The starting design was a 116-residue nanobody set against a mostly helical surface of its target, the bacterial small ribosomal subunit protein bS20.

Target sequence: MPNIKSAIKRVQITRKRTLRNASLKSMLRTSIKKFHVTLQSGNLEAAERQLREAIRRIDKSVTKGILHRNAAARKKSRLTRKFQAAVKEQQTQQTA

Starting design: EVQLVESGGGLVQAGGSLRLFCAASGFTIEGKSIAWLRQAPGKRREWVALISLTDTTDYADSVKDRFTISRDNAKNTVSLQMNSLKPEDTAIYFCARFGGNNRFLWGQGTQVTVSS

Backbone model:
Amino acid sequence: MPNIKSAIKRVQITRKRTLRNASLKSMLRTSIKKFHVTLQSGNLEAAERQLREAIRRIDKSVTKGILHRNAAARKKSRLTRKFQAAVKEQQTQQTA
Amino acid sequence: EVQLVESGGGLVQAGGSLRLFCAASGFTIEGKSIAWLRQAPGKRREWVALISLTDTTDYADSVKDRFTISRDNAKNTVSLQMNSLKPEDTAIYFCARFGGNNRFLWGQGTQVTVSS
């Protein structure tokens, strides 16, 4: 029979990892939503900071095994391209 | 104070090359989006190139494959390599960053003149 202390420790590790992953997923979703809202308002400086934070959280999700590397690359590319489009659009709208 | 200073402009023959530099002071360019724009005589300022916070690049169709934007974090500069220059590339070139209050910051510009 497996060691009872080893089985208890394995259950505790699995529980902590599950809670951590749910928290990380929630924070990632929040950071992406915040980026989109800020970008839509036209605050490019704040949106850039929020995009940088979202990128950090995407990279962390890969490290923690929550996202596959290819999925993370697609997320980062899509967000970055949306930001670049907004920058170019705002530049053409300003007469200064 | 936050400033951008363009340099490297000049007179060049059609088909020639020129490299522009954008020196930033008062902030670091690492992890920040920087653009090049240009303004030809009698025309509106137009977007030329962009380097994103993640170093991806984008170019106006009119300069694609001839111009290359890059950054040097150690020197705190962004550069624009311009190859196969044409008379229609004649303009004042500006580097730009979106600053506070969602307004763009840019310098005085550097003149590029391409003779035929």

Residues are numbered sequentially along each chain, not by an antibody scheme. All structures and outcomes described here were predicted by computation, and none was checked by experiment.

The binder's CDR1 hydrogen-bonded to target E48 and R52, while CDR2 reached from those residues across to F83, Q84 and K88. CDR3 covered the target from G42 to E48 and from F83 to Q94. Binder R97 and D58 formed salt bridges with target E48 and K88, respectively, and framework residues L37 and W47 rested on target Q91 and K88. Each mutant was compared with the template, the best design up to that point.

The first mutant was G31→F/G99→R. Binder G31 had hydrogen-bonded to target R52 through its backbone, and G99 had grazed target E45. Predicted binding was stronger, and this became the template. F31 lay against R52 in place of the hydrogen bond, while R99 still only grazed E45. An aromatic ring suits arginine's flat, charged end, but neither edit could be credited alone.

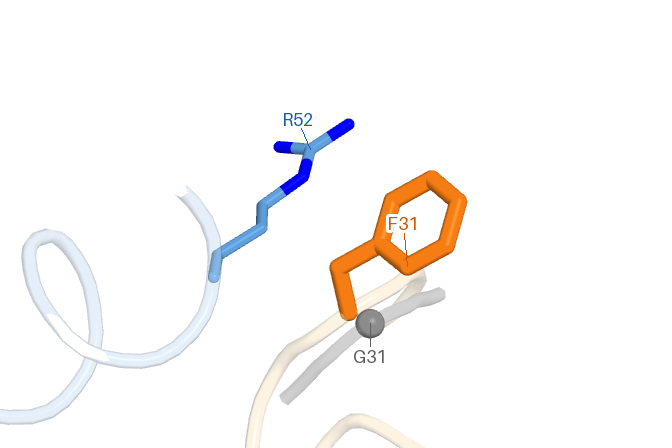
G31→F beside target R52, with the old side chain gray, the new one orange and the target blue. The close-ups each come from a single predicted structure, whose polar contacts are dashed; the text goes by what most predictions agree on, which may be fewer bonds.

T56→N altered a CDR2 residue hydrogen-bonded to target Q84. Predicted binding was about the same, so the template stayed. N56 leaned on target T80 instead, apparently an even trade.

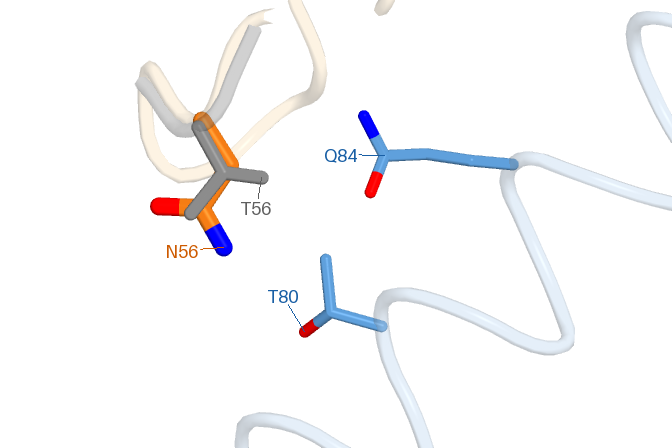
T56→N with target T80 and Q84.

F98→Y/F104→Y added hydroxyls to two CDR3 rings. F98 had nestled among target L44, E45, E48, F83 and V87, and F104 against Q90, Q91 and Q94. The mutant was predicted to bind far worse and could not be placed reliably on the target. Burying a hydroxyl may have been costly, though the two edits were not separated.

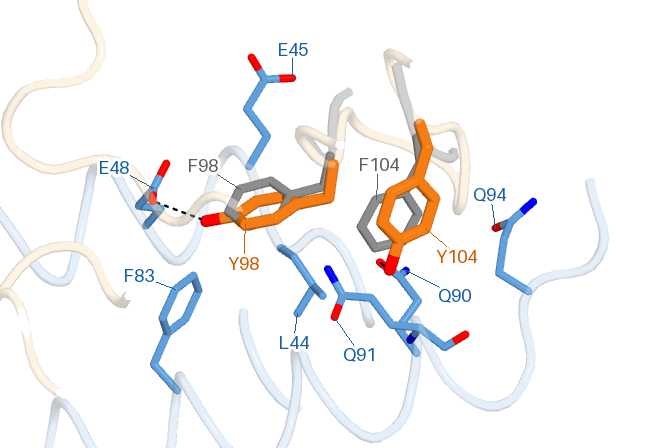
F98→Y/F104→Y with target residues including L44, E48, F83 and Q91.

F104→H put a smaller, polar ring against target Q90, Q91 and Q94. Predicted binding weakened. H104 kept only Q94, and binder F98 shifted from target L44, E45 and E48 toward Q91 and Q94. Despite a new backbone hydrogen bond between binder R99 and target L44, the loop probably sat better with phenylalanine.

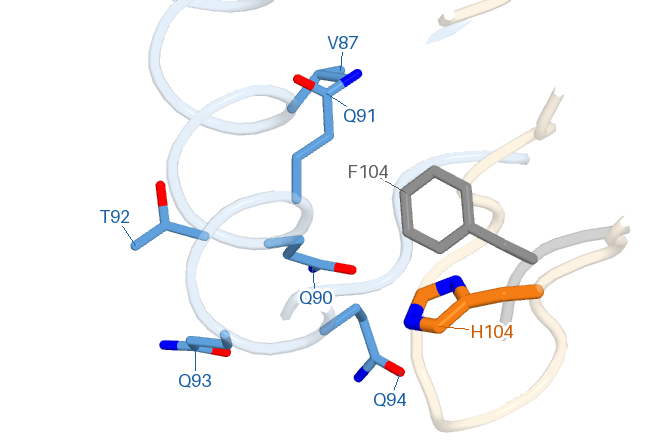
F104→H with target V87 and Q90 through Q94.

T57→L enlarged a CDR2 residue that had just brushed target Q84. The prediction hardly moved, and the edit was left behind. L57 remained peripheral, although neighbouring T56 gained packing and a backbone hydrogen bond with Q84.

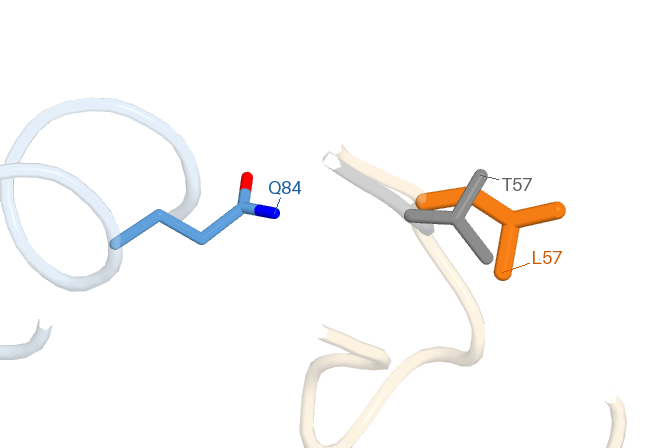
T57→L beside target Q84.

In CDR3, N101→P replaced a residue skimming target G42 and N43. Predicted binding was essentially unchanged, and the template stood. The proline settled against N43, while the salt bridge from binder D58 to target K88 disappeared, perhaps offsetting any gain.

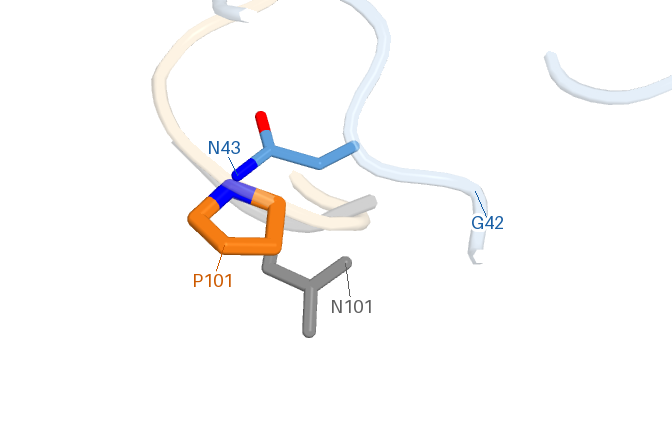
N101→P with target G42 and N43.

F31→L exchanged the ring lying on target R52 for a branched side chain. This mutant was predicted to bind worse. L31 still touched R52 and added a backbone hydrogen bond to it, suggesting that a flat face mattered more than hydrophobicity alone.

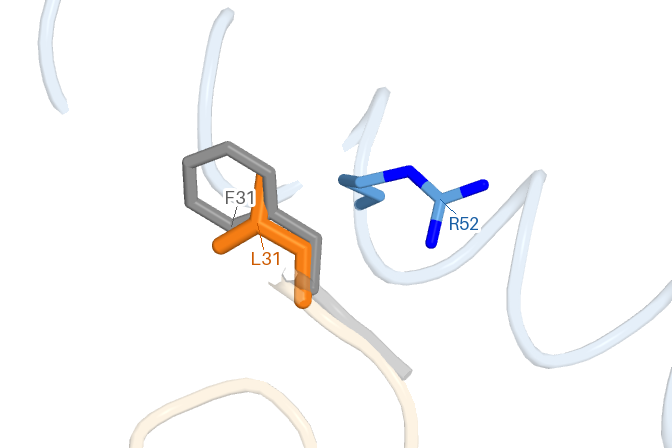
F31→L beside target R52.

F98→H changed the ring surrounded by target L44, E45, E48, F83 and V87. Predicted binding was much weaker. H98 retained all but E45 and even hydrogen-bonded to E48, but a polar ring probably suited the hydrophobic L44, F83 and V87 poorly.

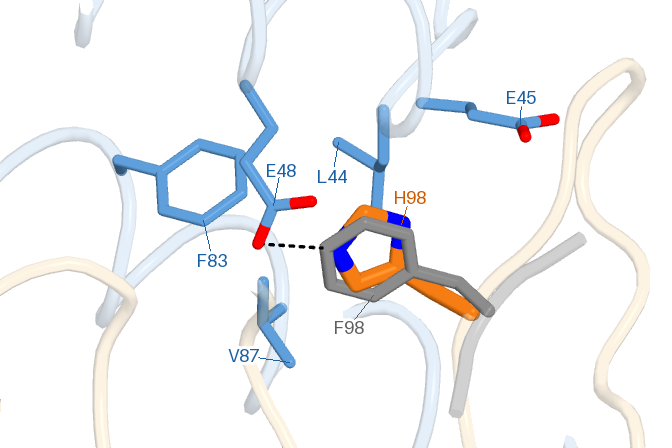
F98→H among target L44, E45, E48, F83 and V87.

K32→T shortened a CDR1 residue in only marginal contact with target E48. Predicted binding became far weaker, with no dependable bound arrangement. So faint a contact did not explain the loss; the lysine may have supported the loop or complemented the nearby negative charge.

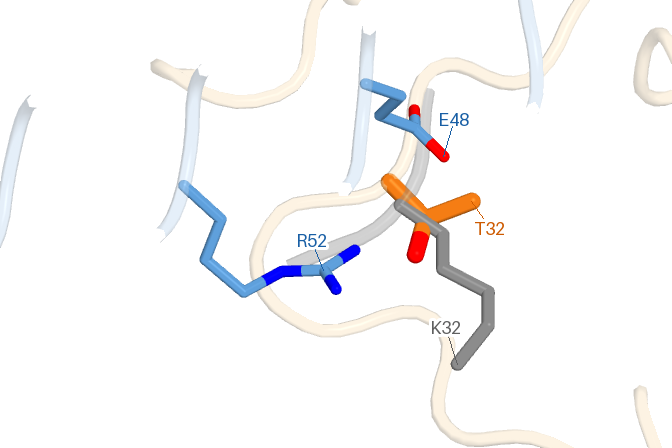
K32→T with target E48 and R52.

T57→S trimmed the threonine at the fringe of target Q84. The mutant was predicted to bind about as well as the template and was not kept. S57 stayed at the fringe, and new hydrogen bonds from binder W47 to target Q91 and from the T56 backbone to Q84 brought no evident benefit.

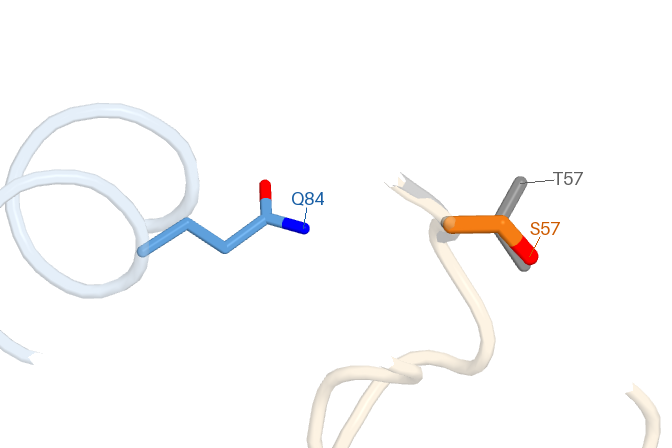
T57→S beside target Q84.

F98→Y/R103→Y combined an edit of the ring beside target L44, F83 and V87 with one at a position lacking steady contact. The pair was predicted to bind much worse, and its placement was uncertain. Both mutants containing Y98 had now fared alike, which cast suspicion on that hydroxyl without isolating it.

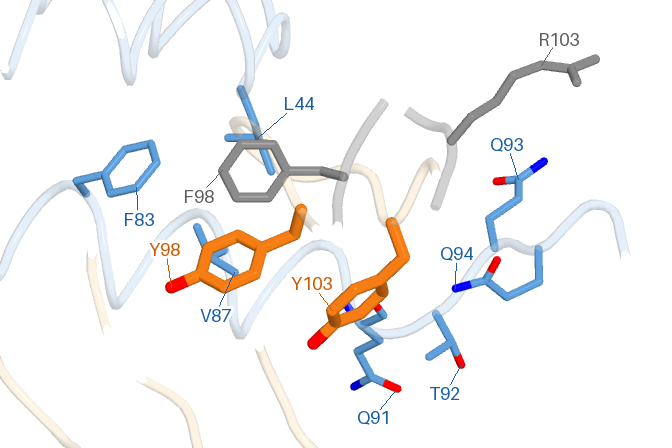
F98→Y/R103→Y laid onto the template's pose, with target residues including L44, F83, V87 and Q94.

L105→F changed a CDR3 residue that had no lasting contact with the target. Predicted binding strengthened, making this the new template. F105 made no lasting contact either, but binder F104 now reached target L44 and V87, and N102 pressed against target G42. The ring probably acted indirectly, by positioning the loop.

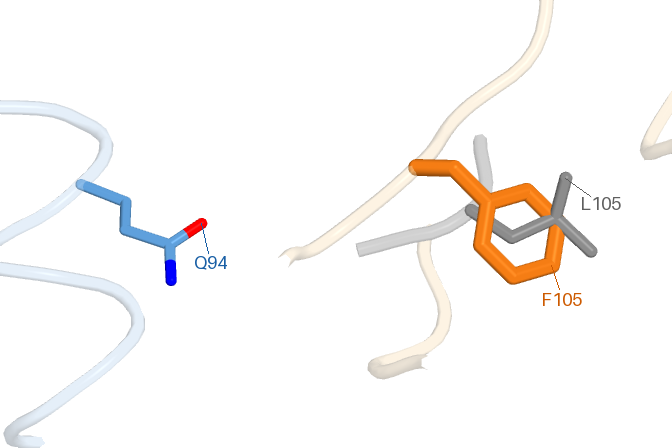
L105→F with target Q94.

F31→S put a small polar group where the ring had covered target R52. Weaker binding was predicted. S31 touched R52 and hydrogen-bonded to it through the backbone, while binder R44 lost contact with target A96. Like leucine, serine lacked the broad face that seemed to suit the arginine.

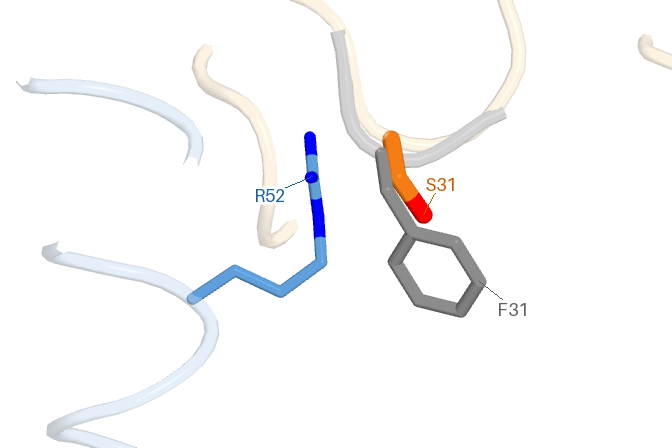
F31→S beside target R52.

L50→F/D58→N edited CDR2, where L50 had rested on target Q84 and V87 and D58 had paired with K88. The mutant was predicted to bind worse. F50 kept the same partners, but neutral N58 only brushed Q84 and K88, and binder R45 lost a backbone hydrogen bond to target T95. The missing salt bridge was a plausible cause, as was the added bulk.

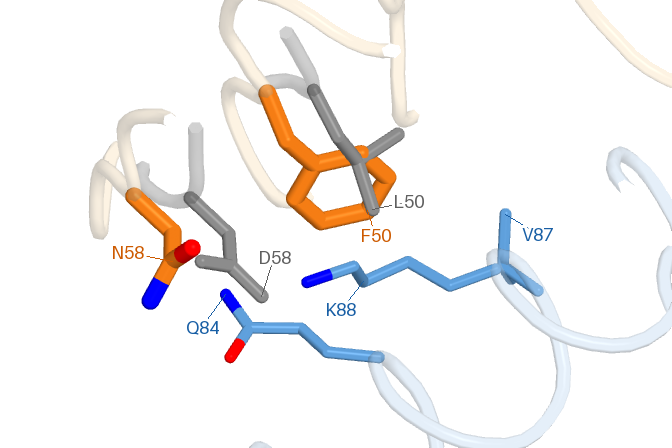
L50→F/D58→N with target Q84, V87 and K88.

S33→L replaced a CDR1 serine that had hydrogen-bonded to target E48 through both backbone and side chain. This mutant was predicted to bind better and became the template. L33 kept the backbone bond and reached target F83, Q84 and V87, while binder L50 shifted from V87 to K88. Covering that largely hydrophobic patch apparently outweighed the lost hydroxyl.

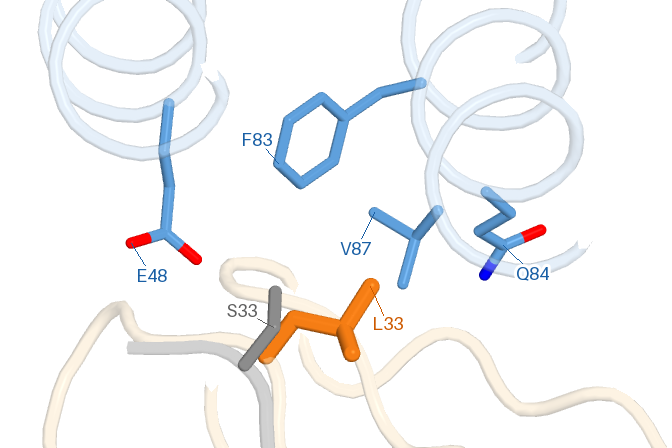
S33→L with target E48, F83, Q84 and V87.

L50→H altered the leucine now lying along target Q84 and K88. Predicted binding was far weaker, and no trustworthy complex emerged. A rigid, polar ring may have fitted poorly against the carbon stems of those side chains.

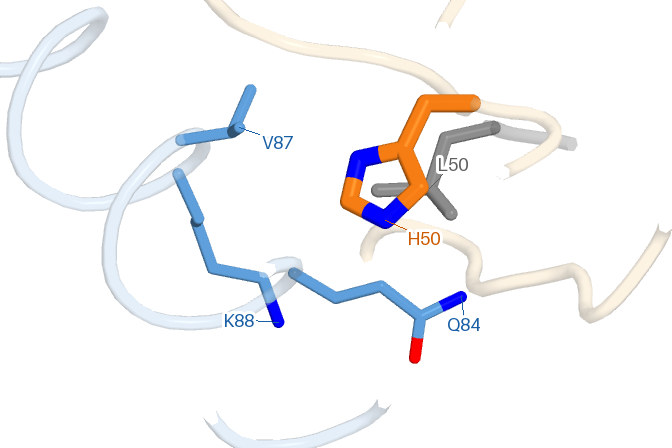
L50→H with target Q84, V87 and K88.

L53→F enlarged a CDR2 residue tucked against target E48, L51 and R52. Much weaker binding was predicted. F53 left E48 and reached I55; despite some new contacts elsewhere, binder S52 lost target Q84 and F104 lost L44. The ring probably nudged the binder out of its close fit.

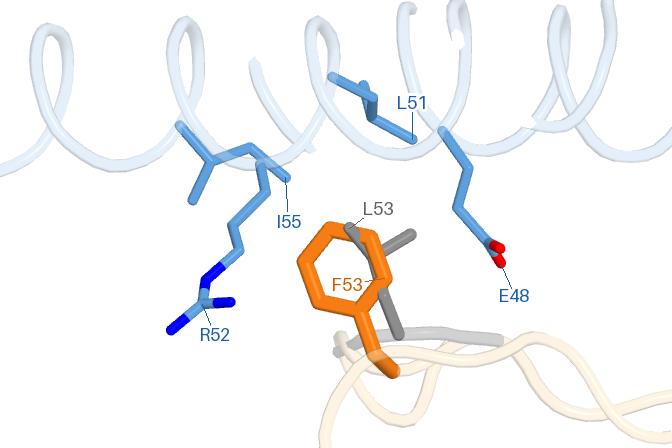
L53→F with target E48, L51, R52 and I55.

F31→R substituted a positive side chain for the ring on target R52. Predicted binding held roughly steady, and F31 was retained. R31 lay against R52 despite their like charges and hydrogen-bonded to it through the backbone. Arginines can stack their flat ends, consistent with a preference here for a planar group.

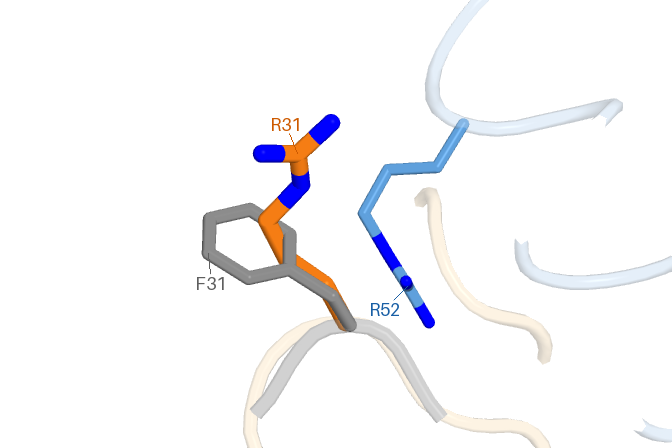
F31→R beside target R52.

The best design overall carried G31→F/S33→L/G99→R/L105→F. It had a confidently modelled interface and was predicted to bind far better than the starting design.

Final sequence: EVQLVESGGGLVQAGGSLRLFCAASGFTIEFKLIAWLRQAPGKRREWVALISLTDTTDYADSVKDRFTISRDNAKNTVSLQMNSLKPEDTAIYFCARFRGNNRFFWGQGTQVTVSS

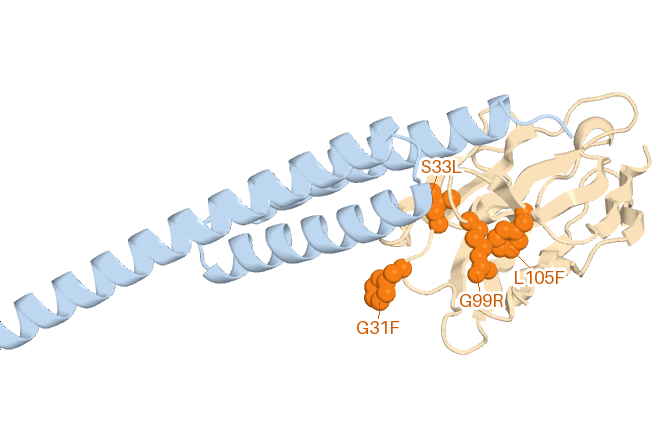
The final complex, with the target pale blue, the binder pale orange and side chains that differ from the start as orange spheres.

Against this target, the predictions favored hydrophobic cover for L44, F83 and V87, supplied by binder L33, F98 and F104, with F105 apparently helping indirectly. They also favored leucines at binder positions 50 and 53, lysine at 32, and a planar side chain at 31 facing target R52. Around this core, binder R97 and D58 matched the charges of target E48 and K88, while positions 56, 57 and 101 tolerated the edits tried. The changes to avoid were histidine at 50, 98 or 104, phenylalanine at 53, threonine at 32, leucine or serine at 31, and probably tyrosine at 98. Well-fitted nonpolar contact was generally a better guide to predicted binding than an added hydrogen bond.